The binder covered a patch of exposed β-strand and neighbouring loops on a biotin/lipoyl-binding protein from Flavobacteriaceae. This surface offered backbone groups free to hydrogen-bond, along with a mix of hydrophobic, polar and charged side chains.

The target sequence, possibly one domain of the protein, was: MEKKGTTSTQTETKLEKGKTQSIFLPTTGNQRGFILTKWYVKPGDIVKSGDVICEIENKKITMEFETFYSGKIVNTCRLNQKLTNGTEIVKIVGI

The binder, a nanobody, started as: QVQLQESGGGLVQPGGSLRLSCIASGRIFRNYDMGWFRQVPGKERTFVSGITVGGRITYYVNSVKGRFTISRDRAKNTVYLQMNSLKPEDTAVYYCAALKTLTTAEYWGQGTQVTVSS

Backbone model:
Amino acid sequence: MEKKGTTSTQTETKLEKGKTQSIFLPTTGNQRGFILTKWYVKPGDIVKSGDVICEIENKKITMEFETFYSGKIVNTCRLNQKLTNGTEIVKIVGI
Amino acid sequence: QVQLQESGGGLVQPGGSLRLSCIASGRIFRNYDMGWFRQVPGKERTFVSGITVGGRITYYVNSVKGRFTISRDRAKNTVYLQMNSLKPEDTAVYYCAALKTLTTAEYWGQGTQVTVSS
Repeated sequence: MEKKGTTSTQTETKLEKGKTQSIFLPTTGNQRGFILTKWYVKPGDIVKSGDVICEIENKKITMEFETFYSGKIVNTCRLNQKLTNGTEIVKIVGI
Repeated sequence: QVQLQESGGGLVQPGGSLRLSCIASGRIFRNYDMGWFRQVPGKERTFVSGITVGGRITYYVNSVKGRFTISRDRAKNTVYLQMNSLKPEDTAVYYCAALKTLTTAEYWGQGTQVTVSS
């Protein structure tokens, strides 16, 4: 499944080679009980800005996350991990 | 001053598709997550879908996941809701909204009717 949120009409966001960026669970307001339910990527994969990387859900809603940055996946939280606000979901390194 | 304008509602058969559009003022579009709610007569408005201001997170009430897709066009300050595989229970007035929290709204559009009839 491929879905793009960015295009060639904008400068692709790039990390400097060797620099890392973490993606965190955003503030969810009064929604709780989020679990990571699906990975589209794994450590070692190369991703581009706009790629959908995972799904996170609770009893009411499902979130789909795209990466803002292009780079290599170096760390992920586990499938079925229970998440709280500010949990690091994935780390990406610039190539 | 709030400027949200929905369009694209209509009558469609079960299994059909519709695409809703919502044009927002640039100030709202740049500063708020955007979303869609729906309302059946006699009931509260309920959350359907949202998209973050940066567009990197989309979220859906679980009953529409896989059938509805929210998206945005920055050049047009427009949010879309593509509704596929429509069911009679999707019949409602659909409202575009500027979100205050993940599932609550601060500003509302006027609504557009979607009717899915057998």

All structures and binding effects described here, however plausible, were computed and never measured. Numbering is sequential along each chain and follows no antibody scheme.

At the start, binder R56, T58 and Y60, in and just after CDR2, paired backbone to backbone with target E66, E64 and T62. The binder's framework added contacts through F47, N62 and K65, while its CDR3 reached the target loop around Q31.

The first step, L102W+T103S, changed CDR3, where L102 lay against target T28, Q31 and M63, and T103 against Q31. With these swaps, the predicted affinity for the target fell. The tryptophan met target Q31 and I61 but left T28 and M63, and the serine had no steady partner. The indole may have been too bulky for leucine's place.

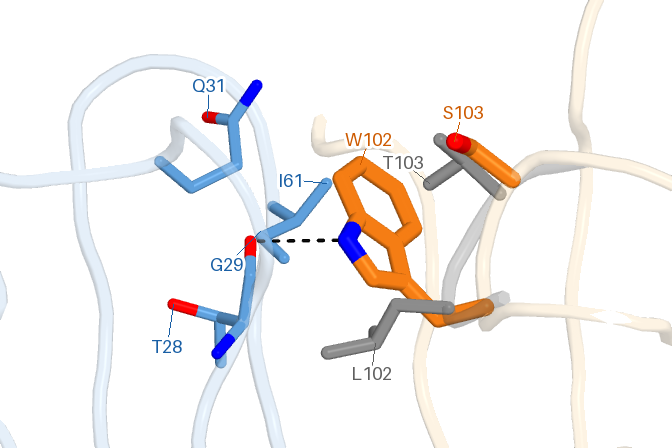
L102W+T103S is shown near target T28, Q31 and I61, with old side chains gray, new ones orange and target residues blue. Here and below, any dashes link polar atoms that lie close in one sampled model; the text follows the consensus of the predictions, so the two can differ.

Next came R56I+Y59E in CDR2. Binder R56 had formed a salt bridge with target E66 and touched F68, while Y59 rested on target M63. If I had to sum up the prediction, it would be far worse. No reliable pose emerged, so there were no new contacts to read. Placing a carboxylate beside a hydrophobic methionine was one plausible cost.

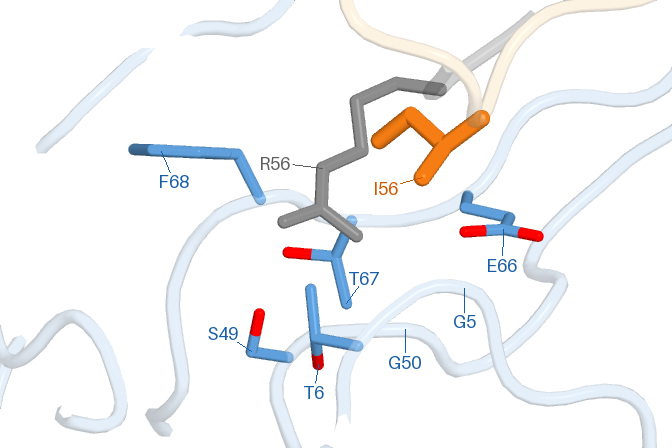
R56I is overlaid on the earlier pose, near target E66, T67 and F68.

Y59R+L102N replaced two binder residues that both touched target M63. Under this pair, modelled binding was worse. The arginine still reached M63 and the asparagine hydrogen-bonded to the backbone of target T28, but the pose shifted and binder K65 lost its salt bridge to target E64. The new hydrogen bond apparently could not make up for that and the lost hydrophobic packing.

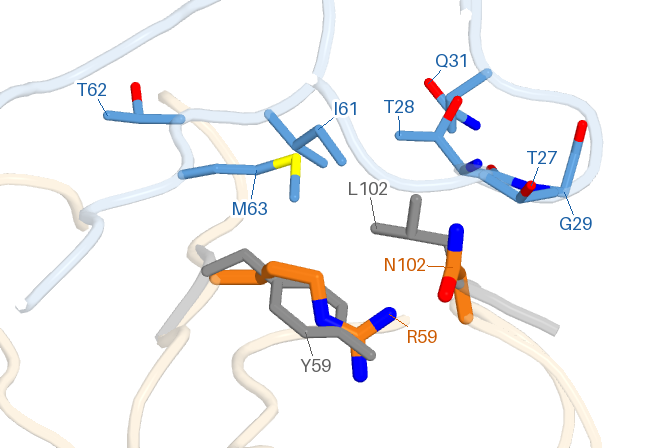
Y59R+L102N is shown with target T28, Q31, I61 and M63.

R56Y+T101E exchanged the arginine beside target E66 and F68, along with a CDR3 threonine that had no steady contact. In this variant, predicted recognition of the target improved over the start, making it the best design so far. The tyrosine kept the backbone bond to E66 and lay against F68, while the glutamate grazed target G29 and N30. Binder framework residues T69, I70 and S71 also picked up target T6. Aromatic packing may have offset the lost salt bridge, though neither swap was tested alone.

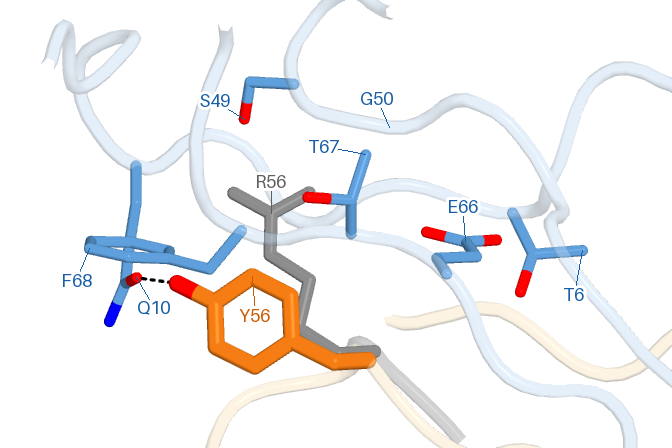
R56Y is shown with target T6, E66 and F68.

Built on that design, G55D+Y56V replaced a glycine that brushed target E66 and the tyrosine on F68. With these swaps, computed affinity dropped. The valine retained the backbone bond and touched both target residues, but the aspartate found no partner. Losing the ring could have been responsible, as could bringing an acid near E66 or giving up glycine's flexibility.

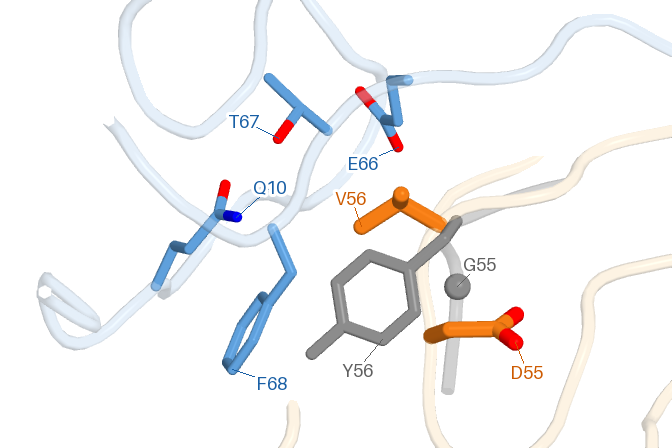
G55D+Y56V is shown beside target E66, T67 and F68.

G55N+Y56E changed the same two binder residues by target E66 and F68. In a word, the prediction was worse. The asparagine made no lasting contact, and the glutamate put its negative charge close to that of E66. Repulsion probably contributed, as the pose moved and the framework let go of target T6.

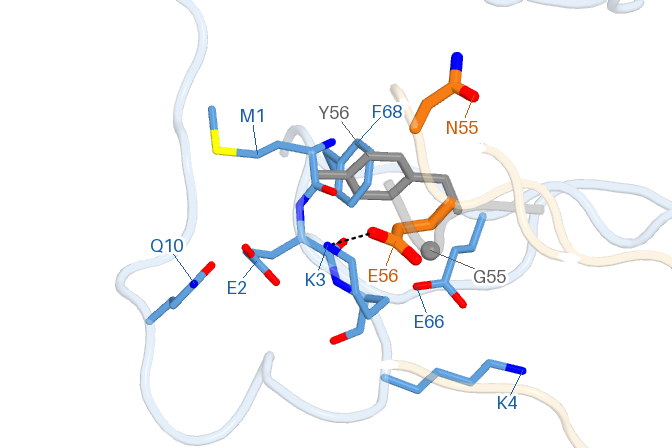
G55N+Y56E is shown with target Q10, E66 and F68.

Y56R+L102I restored the arginine beside target F68 and altered the leucine, which now touched target T28, Q31 and F34. Under these swaps, binding was expected to be weaker. The salt bridge to target E66 returned, but the isoleucine missed F34 and some framework contact with T6 disappeared. Isoleucine branches closer to the backbone than leucine, which may have spoiled the fit.

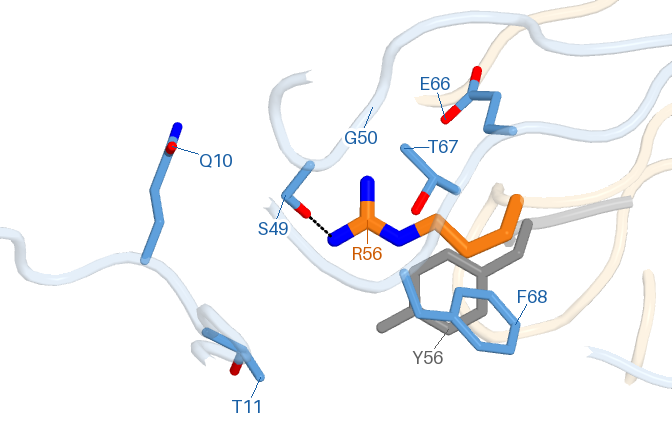
Y56R is shown among target Q10, E66, T67 and F68.

Y56R+E101S replaced the tyrosine on target F68 and the glutamate skimming G29 and N30. Modelled recognition was poorer than in the best design so far. The arginine kept the backbone bond and F68 contact without forming a salt bridge, the serine held nothing steadily, and the contacts with target T6 vanished. This supported the earlier pair of swaps without separating their contributions.

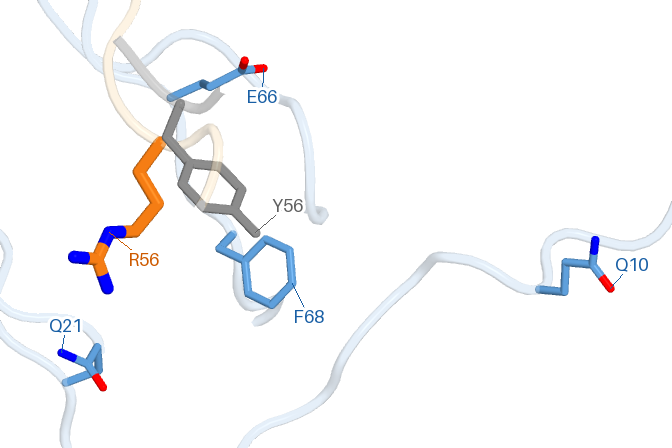
Y56R is shown with target Q10, Q21, E66 and F68.

Y56R+T103I again removed the ring from target F68, this time alongside a threonine that hydrogen-bonded to target N30 and touched Q31 and I61. Predicted affinity stayed about where it was, and the swaps were not kept. The arginine still met F68, the isoleucine preserved the packing without the hydrogen bond, and binder Y59 gained target I61. Extra hydrophobic contact may have compensated, or the tyrosine's advantage may have been modest.

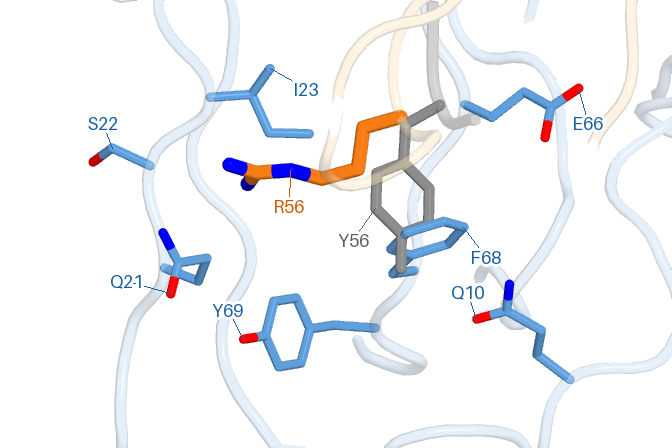
Y56R is shown near target E66, F68 and Y69.

Y56F+I57P took the hydroxyl off that tyrosine and replaced an isoleucine nestled against target P26, M63 and F65. The computed verdict was worse. The phenylalanine touched target E66, T67 and F68, but the backbone bond to E66 was gone, and the proline missed P26. Proline restricts the backbone and probably distorted the strand pairing.

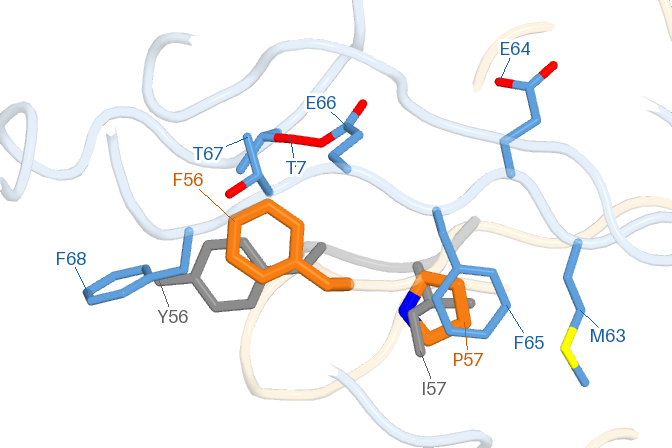
Y56F+I57P is shown along target M63, F65, E66 and F68.

G54R+T104V altered the rim of the interface, where binder G54 had no steady partner and T104 only grazed target N30. Under these swaps, predicted binding was essentially unaffected, and the best design so far stood. The arginine brushed target F68 and the valine brushed N30, presumably too lightly to matter.

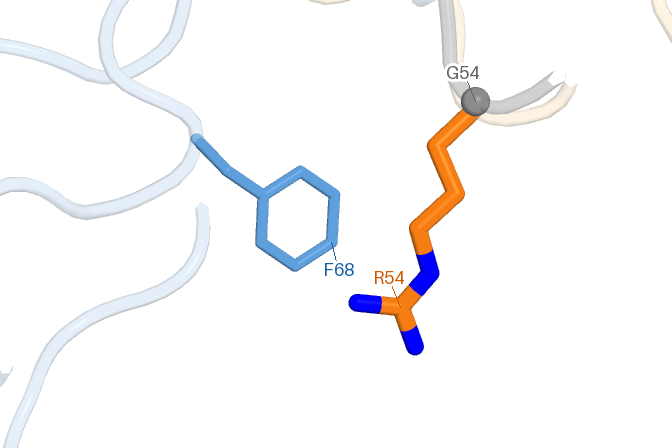
G54R is shown with target F68.

Y56K+L102V changed the tyrosine on target F68 and the leucine on T28, Q31 and F34. In this variant, computed recognition was poorer than in the best design so far. The lysine kept the backbone bond and F68 contact, but the valine fell short of F34, the pose shifted and contacts with target T6 were lost. Valine was probably too short, though the missing ring may also have counted.

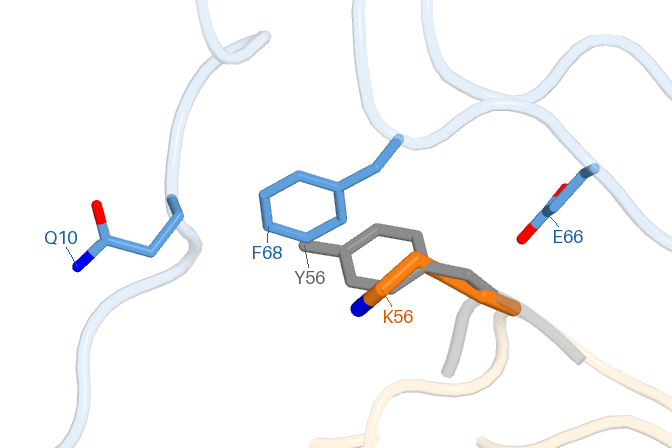
Y56K is shown beside target Q10, E66 and F68.

I57N+L102S put polar residues in place of the isoleucine on target P26, M63 and F65 and the leucine on T28, Q31 and F34. With this pair, predicted affinity fell sharply. The binder could not be placed with confidence. Removing two hydrophobic anchors at once likely left too little nonpolar surface to bury.

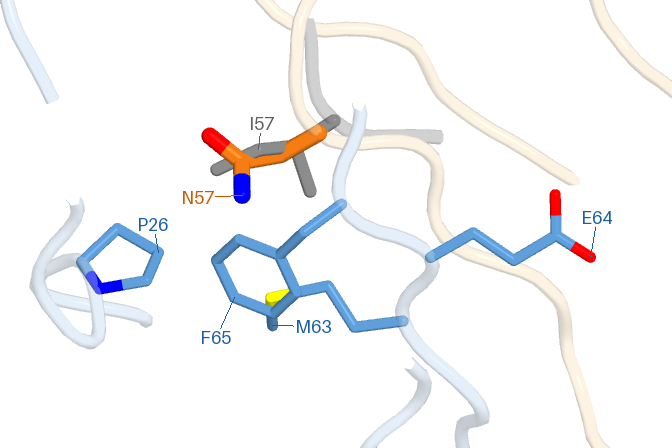
I57N is shown with target P26, M63, E64 and F65.

Y56Q+Y59D replaced the binder tyrosines lying on target F68 and M63. Summed up briefly, the prediction was far worse. Again there was no trustworthy pose. The result echoed R56I+Y59E and suggested that an acid suited binder position 59 poorly, although both steps also changed position 56.

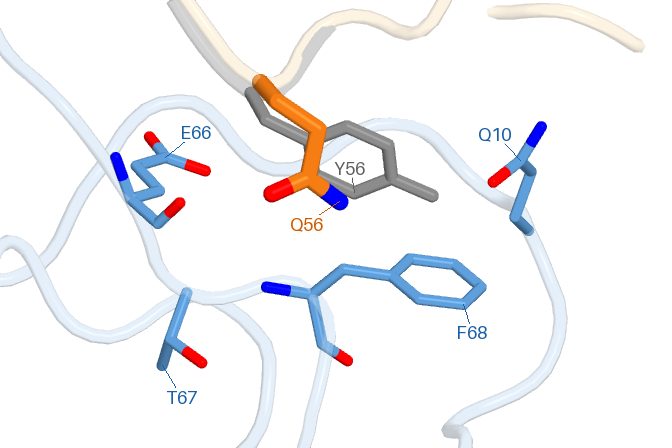
Y56Q is overlaid on the earlier pose, near target E66, T67 and F68.

G54A+T104L returned to the unengaged glycine and the threonine at the edge of target N30. Modelled binding was about the same, so neither swap was carried forward. Neither new side chain found a steady partner. Binder T103 lost its contacts with target N30 and I61 at no evident cost, which suggested that they contributed little.

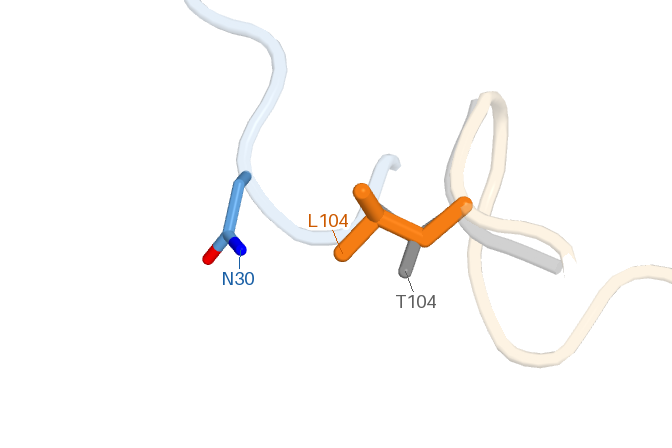
T104L is shown with target N30.

N31P+T52Y changed one residue in CDR1 and one in CDR2, neither in steady contact with the target. Predicted recognition improved, and this became the best design so far. The tyrosine settled against target P26 and M63 and hydrogen-bonded to the backbone of T27, although some framework contact with T6 was lost. A ring tipped with a hydroxyl suits a hydrophobic patch bordered by free backbone, so it was the likelier cause. The proline made no steady contact but could have helped by stiffening its loop.

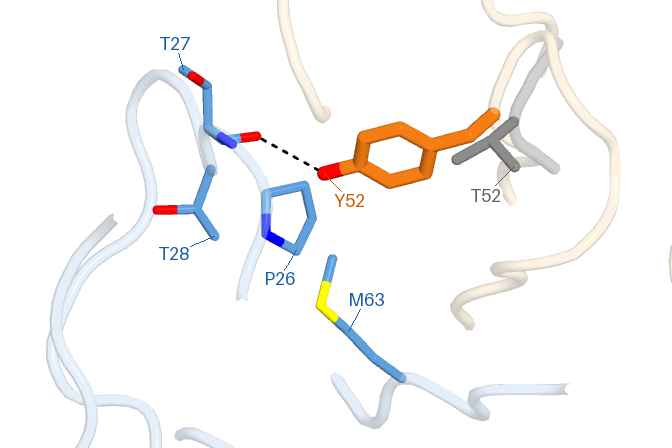
T52Y is shown with target P26, T27, T28 and M63.

From there, L102V+T104S shortened the leucine, now on target T28, Q31 and M63, and the threonine near N30. With these swaps, expected affinity declined. The valine missed M63 and the serine had no lasting contact. Binder I57 gained M63, but Y52 lost its hold on target P26, T27 and M63. A longer side chain at binder position 102 may have helped keep that tyrosine seated.

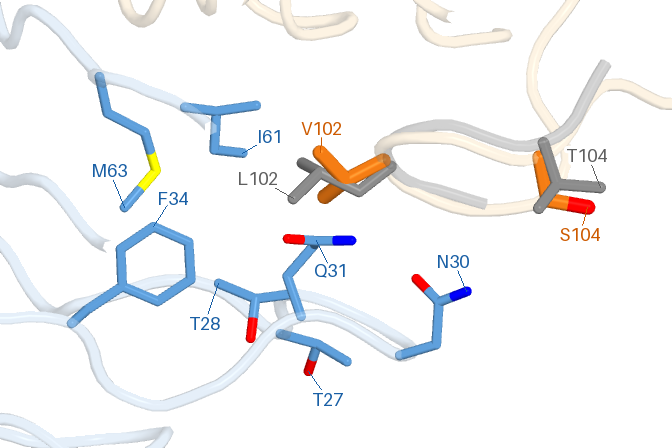
L102V+T104S is shown near target T28, N30, Q31 and M63.

T58K+L102M replaced a threonine paired through its backbone with target E64, and the same leucine on T28, Q31 and M63. In a word, the prediction was better, and both swaps joined the best design so far. The lysine kept the backbone bond and added a salt bridge to target E66, while the methionine held all of leucine's partners and reached F34 too. Complementary charge and a flexible hydrophobic chain could each have helped.

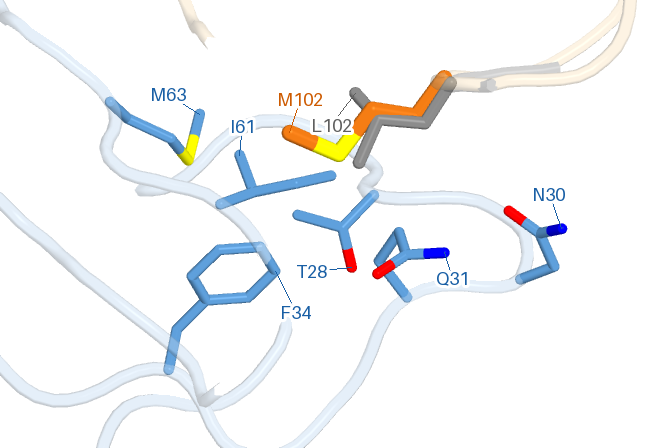
L102M is shown with target T28, Q31, F34 and M63.

Y59D+M102F exchanged the tyrosine on target I61 and M63 and the methionine on T28, Q31, F34 and M63. Under this pair, computed binding was worse. The aspartate stayed against I61 and M63, but the phenylalanine lost F34, the pose shifted and binder Y52 came away from the target. A charge on hydrophobic surface and a rigid ring in methionine's place were both plausible penalties.

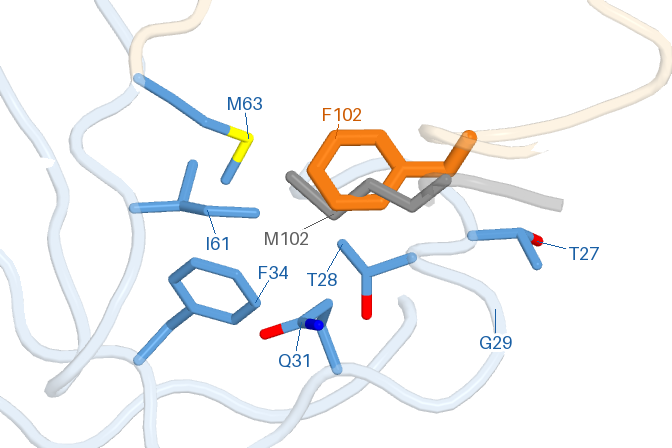
M102F is shown among target T28, Q31, F34 and M63.

The best design overall carried N31P+T52Y+R56Y+T58K+T101E+L102M. It was predicted to bind far better than the start, with a confidently modelled interface.

Its sequence was: QVQLQESGGGLVQPGGSLRLSCIASGRIFRPYDMGWFRQVPGKERTFVSGIYVGGYIKYYVNSVKGRFTISRDRAKNTVYLQMNSLKPEDTAVYYCAALKEMTTAEYWGQGTQVTVSS

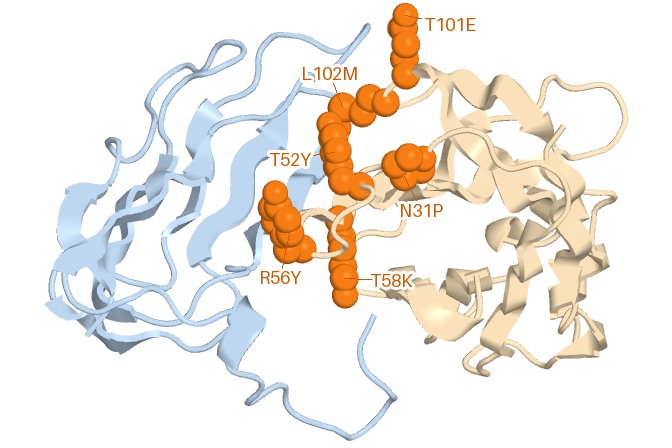
The whole final complex is shown with the target pale blue, the binder pale orange and the side chains that differ from the start as orange spheres.

Taken together, the predictions favored a binder that paired its backbone at positions 56, 58 and 60 with the target strand and covered the hydrophobic surface around target M63. That cover came from tyrosines at binder positions 52 and 59, isoleucine at 57 and a flexible hydrophobic residue at 102, methionine or leucine. Tyrosine at 56 suited target F68, though arginine was tolerated in one pairing, and lysine at 58 complemented target E66. In the unchanged framework, F47 rested on target I61, N62 hydrogen-bonded around target K60, and K65 formed salt bridges with target E55 and E64. Binder positions 54 and 104 appeared to offer little.

Because the swaps came in pairs, the cautions were inferences too. The predictions went against acids at binder positions 56 and 59, arginine at 59, proline or a polar residue at 57, and side chains at 102 that were polar, β-branched or aromatic.